The starting design was a 121-residue nanobody (VHH) set against a largely helical surface of its target, a lysozyme inhibitor LprI-like N-terminal domain-containing protein from Roseobacteraceae.

Target sequence, possibly a single domain: MRAALLACALLAGPVAAQEITYSDAATAECLAGAQEFTDQRACIGLSSNLCMEAPGGYSTYGMGGCLDAELTFWDGLLNENYRARMVQSKSADEDAALYQPELPSQAEALRDMQRAWITFRDAACDYERSQWGGGTGGGPATLACLMQMTAEQALRLGAAY

Starting nanobody: QVQLVETGGGLVQPGGSLRLSCTASGFTFSYYGMHWVRQAPGKGLEWLSSIRGYDGTTSYADSVKGRFTISRDNAKNTLYLQMNSLQPDDTAVYFCARGIHGRELELFNYWGQGTQVTVSS

Predicted complex (target, then binder):
């Protein structure tokens, strides 16, 4: 007796990208325990590295997602620290207007510095991308560059006064 | 040279709809968050909506949430704003902008020239 097996042809739909597993926790917990700038810098990439080692993070697309997620964390911290420092700078400018009116505005200098930094970061990471040619690693490398530089600026603006 | 060019503005009646487009050139569009901002006559800049480059996550100001939809087509380097249920208070010049992922308007380094939207009966 031969059992006839009917083979059903499965129609393969488009392969959906596997969802990444990302959490800020590793980076955030590292930062909570770090006091010095050098120790804080060591926290950069912890969450994205764990994400890239987890299911869905291994592919080039998944690596990009993991790096963009930690970039988003650092961008949020950067904006928070910029706002806090801008408040302090405006307060210092009010005092200077009364007692030292010849000093340059701290608020204007902070804004000008941050705008120049954004231009520099973008150009630096475009240069990084340009060194990959048409290779698939250019996207993750660009996002890693953006994350690293954004994180370092967030830490710089968060330094104690 | 980064360029952003808005199109699609015009005159529309209250309750109407309009879709704005912003064509980007001179940078890798998909890596950067994009924003819509407006300036009503005699008013300051008002942030409306943002969309992240990589995952397309969106955010909206309370004044436009539920009425406006931001979207992007990274293959065409184009940002969109679908505006529904338009009211006279939506009359403004609408700008697209590139900056950091956040909503700090003073940190948006690149802006379009803007497109006029007028909502009147």
């Amino acid at each position: 007796m031969r059992a006839a097996l009917l083979a059903c042809a499965l129609l393969a739909g488009p392969v959906a990208a596997q969802e990444i597993t990302y959490s800020d926790a590793a980076t955030a917990e590292c930062l909570a325990g770090a006091q010095e700038f050098t120790d804080q810098r060591a926290c950069i990439g912890l969450s994205s590295n764990l994400c890239m080692e987890a299911p869905g993070g291994y592919s080039t697309y998944g690596m990009g997602g993991c790096l963009d997620a930690e970039l988003t964390f650092w961008d949020g911290l950067l904006n928070e620290n910029y706002r806090a420092r801008m408040v302090q700078s405006k307060s210092a400018d009010e005092d200077a207007a009364l007692y030292q009116p010849e000093l340059p505005s701290q608020a204007e200098a902070l804004r000008d510095m941050q705008r120049a930094w954004i231009t520099f970061r973008d150009a630096a990471c475009d240069y990084e991308r340009s060194q990959w040619g048409g290779g698939t690693g250019g996207g993750p490398a660009t996002l890693a560059c953006l994350m690293q530089m954004t994180a370092e600026q967030a830490l710089r603006l968060g330094a104690a006064y | 040279q980064v360029q952003l060019v808005e199109t699609g503005g015009g005159l529309v009646q209250p309750g109407g709809s309009l879709r704005l487009s912003c064509t980007a050139s001179g940078f890798t569009f998909s890596y950067y968050g994009m924003h819509w901002v407006r300036q009503a006559p005699g008013k300051g800049l008002e942030w409306l909506s943002s969309i992240r480059g990589y995952d397309g996550t969106t955010s909206y100001a309370d004044s436009v949430k539920g009425r406006f939809t931001i979207s992007r087509d990274n293959a065409k380097n184009t940002l969109y704003l679908q505006m529904n249920s338009l009211q006279p208070d939506d009359t403004a010049v609408y700008f697209c902008a590139r900056g950091i992922h956040g909503r700090e308007l003073e940190l948006f380094n690149y802006w379009g020239q803007g497109t006029q939207v007028t909502v009147s009966s």

Residues are numbered sequentially along each chain, not by an antibody scheme. All structures and outcomes described here were predicted computationally, and none was measured.

In CDR1, Tyr31 rested on target Arg129, Gly139 and Thr142, and Tyr32 on target Asp122. CDR2 laid Tyr54 along the target helix bearing Gly64 and Gly65. In CDR3, Arg98 and Glu104 formed salt bridges with target Asp122 and Arg83 respectively, while Ile100, Leu107 and Asn109 gathered around target Ile118. This design served as the first lead.

## Variant 1: His101Phe

His101Phe left predicted binding essentially unchanged and was not retained. Phenylalanine kept both the backbone hydrogen bond and the packing with target Asp75, but no longer met target Leu71. Elsewhere, binder Tyr32 gained contact with target Leu146, while binder Phe108 lost its backbone hydrogen bond to target Arg115.

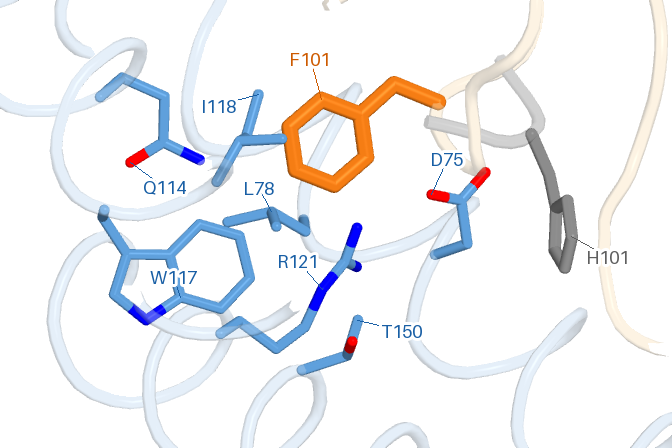
His101Phe, with the old side chain in gray, the new one in orange and target residues, including Asp75, Leu78 and Ile118, in blue. In every panel, a dashed line is a polar contact in that particular model; the description keeps to bonds found in a majority of the models.

## Variant 2: Asp55Asn/Leu107His

The Asp55Asn/Leu107His variant was predicted to bind worse. Asp55 had lain near the like-charged target Asp68, and Leu107 against target Tyr82, Gln114 and Ile118. Polar histidine may have suited that patch poorly, but the variant could not be placed reliably and the two effects were not separated.

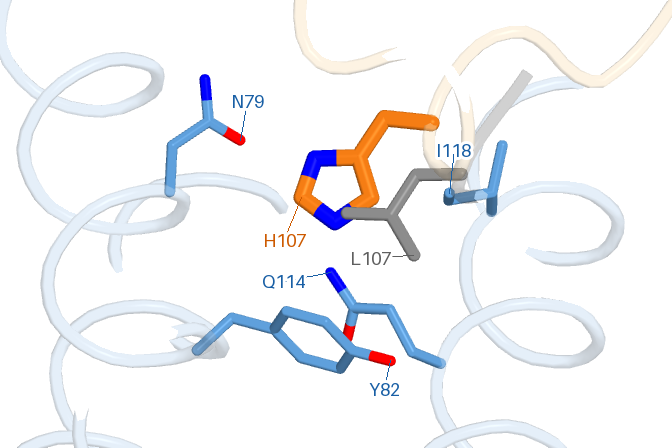
Leu107His among target Asn79, Tyr82, Gln114 and Ile118.

## Variant 3: Leu107Asp

With Leu107Asp alone, the modelled interface deteriorated sharply, and no dependable binding mode emerged. Leucine had covered target Tyr82 and Ile118, so aspartate probably sacrificed hydrophobic packing while introducing a charge that is costly to bury.

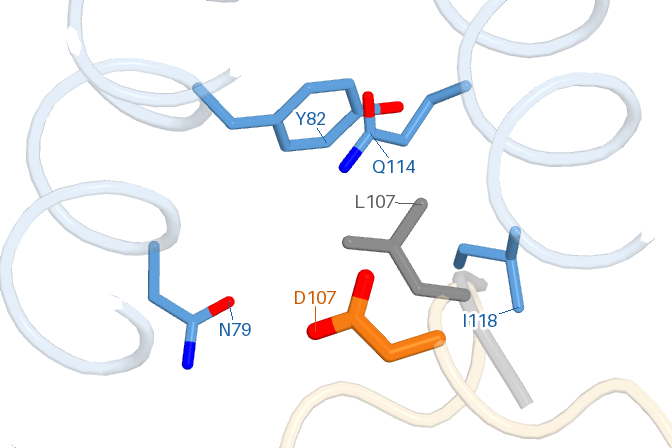
Leu107Asp beside target Tyr82, Gln114 and Ile118.

## Variant 4: Phe108Gln/Asn109Trp

Phe108Gln/Asn109Trp was predicted to bind far more weakly. In the current lead, the Phe108 backbone bonded to target Arg115, and Asn109 touched target Ile118 and hydrogen-bonded to Thr119. Tryptophan may have been too bulky there, although the pose was uncertain and either substitution could have been responsible.

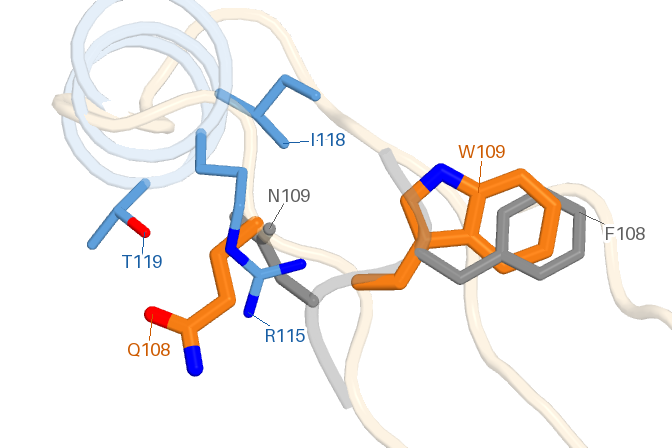
Phe108Gln/Asn109Trp laid onto the earlier design's pose, near target Arg115, Ile118 and Thr119.

## Variant 5: Tyr32Glu/Asp55Ala

The modelled interface improved with Tyr32Glu/Asp55Ala, which became the current lead. Alanine removed a negative charge beside target Asp68, whereas Glu32 replaced packing on target Asp122 with a new like-charge approach. Binder Thr28 gained a hydrogen bond to target Asp126, and binder Arg52 a salt bridge to target Asp75, which lost its bonds to the binder backbone at His101 and Gly102. Relief of repulsion at position 55 was a plausible explanation, but neither substitution was tested alone.

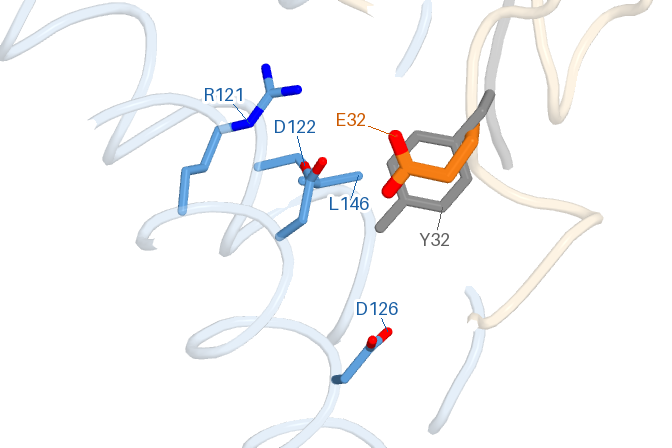
Tyr32Glu near target Arg121, Asp122, Asp126 and Leu146.

## Variant 6: Tyr110Ser

Tyr110Ser made no appreciable difference to predicted binding, and the current lead stood. Tyrosine had only grazed target Thr119, and serine made no persistent contact, suggesting a peripheral position even though contacts shifted elsewhere in the loops.

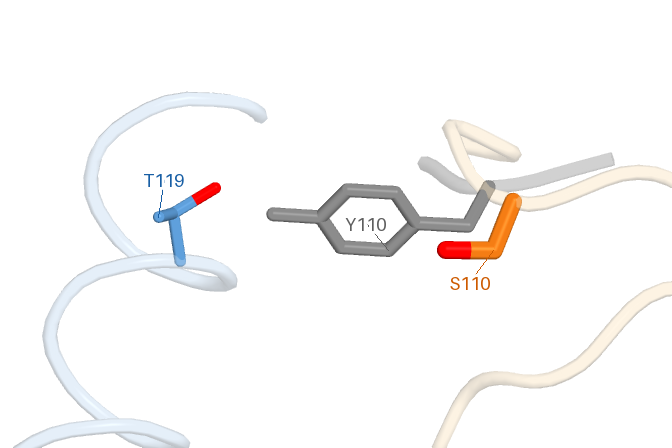
Tyr110Ser beside target Thr119.

## Variant 7: Asn109Ser

Asn109Ser was predicted to bind more weakly. Asparagine had lightly touched target Arg115, Ile118, Thr119 and Asp122, whereas the shorter serine held no lasting contact. The bond from the neighbouring Phe108 backbone to target Arg115 also disappeared, as did the recently gained Thr28 and Arg52 interactions. Asparagine may therefore have helped to seat the binder.

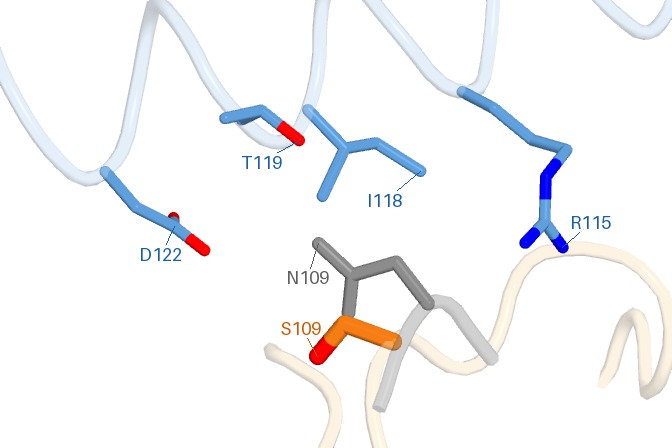
Asn109Ser with target Arg115, Ile118, Thr119 and Asp122.

## Variant 8: Tyr31Lys/Asn109Tyr

Under Tyr31Lys/Asn109Tyr, the modelled interface deteriorated greatly, leaving no trustworthy pose. Tyr31 had lain against target Arg129, Gly139, Thr142 and Leu143. Lysine would remove that ring and bring positive charge near Arg129, while tyrosine might crowd position 109; their contributions could not be distinguished.

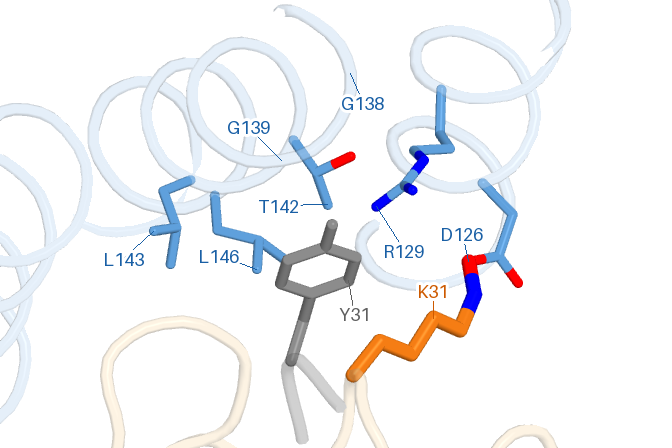
Tyr31Lys facing target Arg129, Gly139, Thr142 and Leu143.

## Variant 9: His101Phe

His101Phe, now on the Glu32/Ala55 background, was predicted to bind better and was carried forward. Both residues made the same backbone hydrogen bond to target Asn79, so the contacts did not explain the gain. The substitution had been neutral in variant 1, suggesting that its value depended on the surrounding sequence.

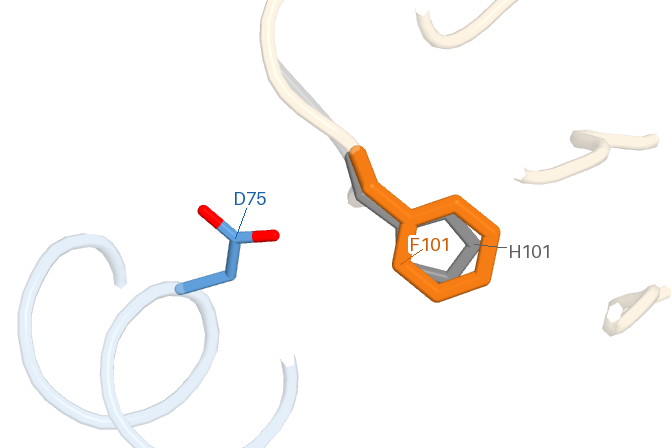
His101Phe next to target Asp75.

## Variant 10: Tyr54Ile/Ile100His

The Tyr54Ile/Ile100His pair was predicted to bind worse. Ile54 stayed against target Gly64 and Gly65 and bonded through its backbone to Asp68, but lacked tyrosine's hydrogen bond to the target Tyr61 backbone. His100 met target Arg121, whereas isoleucine had covered the nonpolar Leu78 and Ile118. Either loss could have mattered.

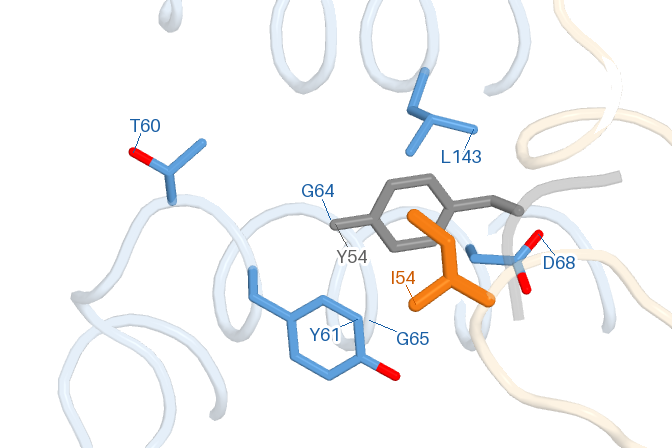
Tyr54Ile against target Tyr61, Gly64, Gly65 and Asp68.

## Variant 11: Glu106Asp

With Glu106Asp the nanobody was predicted to bind more tightly, and this variant became the current lead. Aspartate preserved the hydrogen bond to target Tyr82, the packing against Tyr82 and Arg111, and the backbone bond to Arg115. Binder Ile100, Leu107 and Asn109 gained packing with target Asp75, Asn79 and Ile118 respectively, although binder Phe108 lost its backbone bond. The shorter side chain may have let CDR3 settle closer.

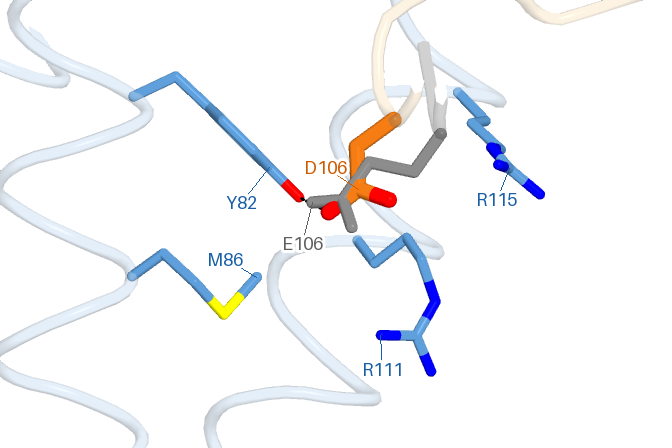
Glu106Asp among target Tyr82, Met86, Arg111 and Arg115.

## Variant 12: Tyr54Thr/Ile100Gly

Tyr54Thr/Ile100Gly was predicted to bind much worse, and its placement was unresolved. Threonine could hardly match tyrosine's reach across target Tyr61, Asp68 and Leu143. Glycine removed the side chain that had met target Asp75, Leu78 and Ile118, and may also have loosened CDR3. The share due to each remained unknown.

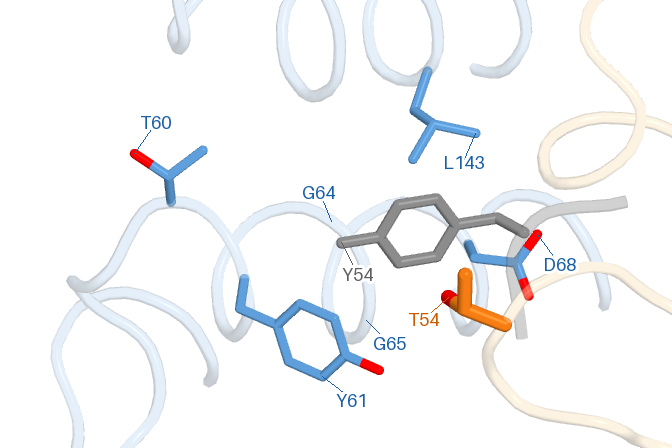
Tyr54Thr near target Tyr61, Gly64, Gly65 and Leu143.

## Variant 13: Asp106Tyr

Asp106Tyr caused the modelled interface to deteriorate severely, with no convincing bound arrangement. Both aspartate and glutamate had fitted beside target Tyr82, Arg111 and Arg115. A large neutral ring probably lost the attraction to these arginines and crowded the site.

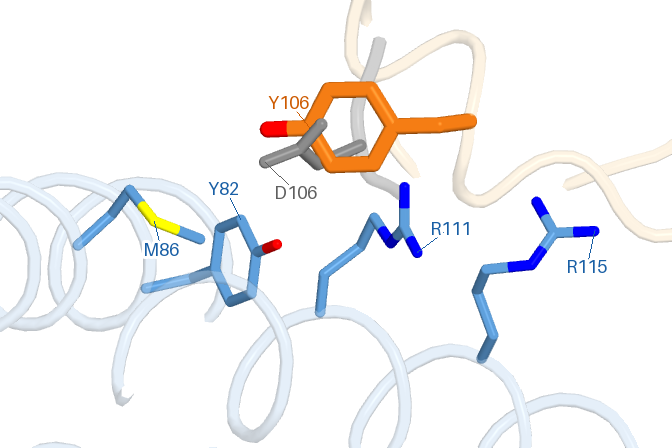
Asp106Tyr beside target Tyr82, Met86, Arg111 and Arg115.

## Variant 14: Ala55Tyr

The Ala55Tyr variant was predicted to bind far more weakly. Alanine had merely brushed target Asp68, whereas tyrosine spread over Gly64, Gly65 and Asp68. Binder Tyr54 lost its contact with target Gly65 and its bond to the Tyr61 backbone, suggesting that the adjacent rings competed for one surface.

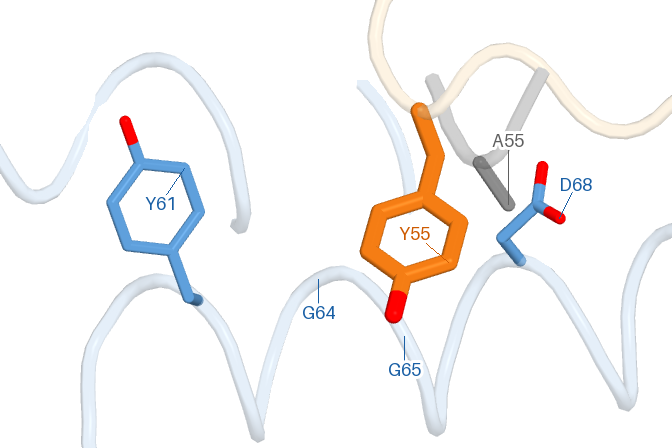
Ala55Tyr with target Tyr61, Gly64, Gly65 and Asp68.

## Variant 15: Glu104Leu

The modelled interface deteriorated markedly with Glu104Leu. Leucine lay against target Asn79, Tyr82 and Arg83 but could not reproduce the salt bridge to Arg83, and binder Ile100, Asp106 and Leu107 each lost some packing. Neither the added nonpolar contact nor the restored Phe108 backbone bond appeared to compensate for the missing charge pair.

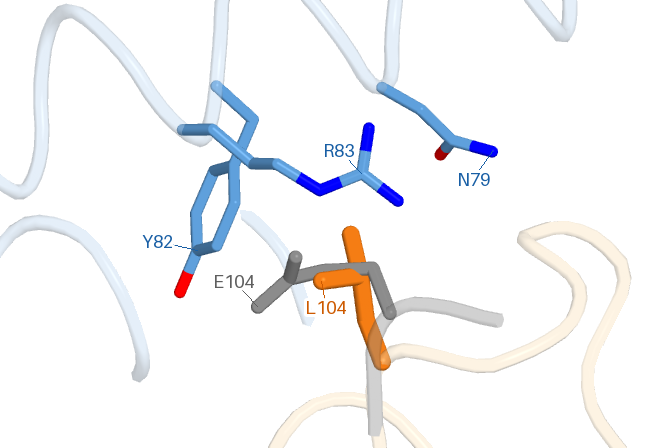
Glu104Leu facing target Asn79, Tyr82 and Arg83.

## Variant 16: Tyr54Ile

Tyr54Ile on its own was predicted to bind far worse. Isoleucine retained only the contact with target Leu143, giving up the packing from Tyr61 to Asp68 and the bond to the Tyr61 backbone. Glycines leave a helix face open to a flat ring, which may explain why every variant with a branched residue here fared poorly.

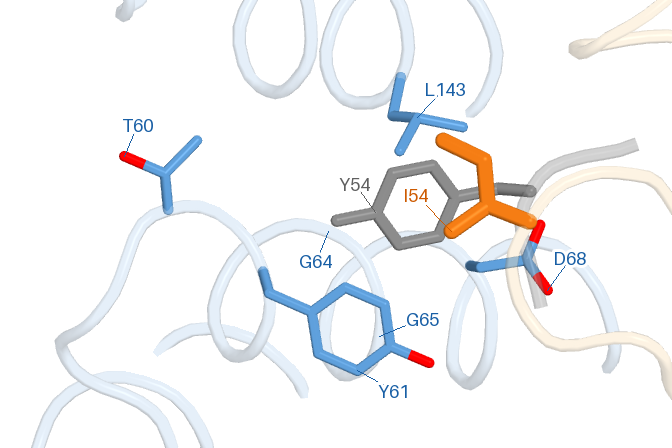
Tyr54Ile beside target Tyr61, Gly64, Gly65, Asp68 and Leu143.

## The final design and the target's preferences

The best design was variant 11, carrying Tyr32Glu/Asp55Ala/His101Phe/Glu106Asp. It was predicted to bind far better than the starting nanobody, and its interface was modelled with confidence.

Final nanobody: QVQLVETGGGLVQPGGSLRLSCTASGFTFSYEGMHWVRQAPGKGLEWLSSIRGYAGTTSYADSVKGRFTISRDNAKNTLYLQMNSLQPDDTAVYFCARGIFGRELDLFNYWGQGTQVTVSS

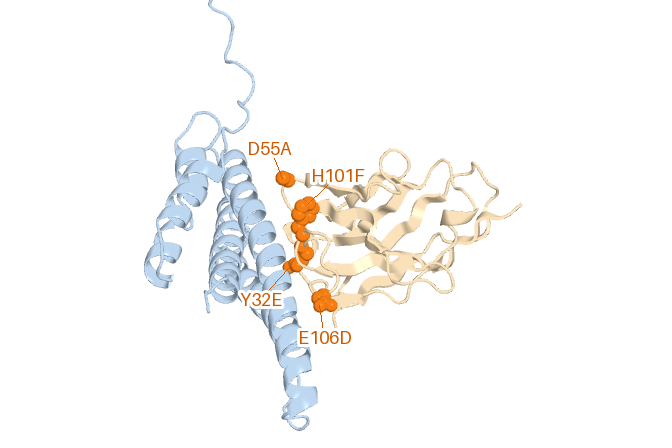
The whole final complex, with the target in pale blue, the binder in pale orange and side chains that differ from the start as orange spheres.

The predictions favored a binder with tyrosine at position 54, covering the target's glycine-bearing helix, and leucine at 107, against target Tyr82. They also favored acidic residues opposite the target's arginines: glutamate at 104 for Arg83, and the shorter aspartate at 106 near Arg111 and Arg115. Asparagine was preferred to serine at 109, and phenylalanine helped at 101 only once Glu32 and Ala55 were present. Binder Tyr31 and Ile100 supplied further packing, and Arg52 and Arg98 paired with target aspartates, although none of these was varied alone.

The models disfavored a charge at binder position 107, large rings at 55 or 106, and loss of either the Tyr54 side chain or the Glu104 salt bridge. A small, uncharged residue appeared to suit position 55 beside target Asp68, while position 110 accepted serine with little predicted effect.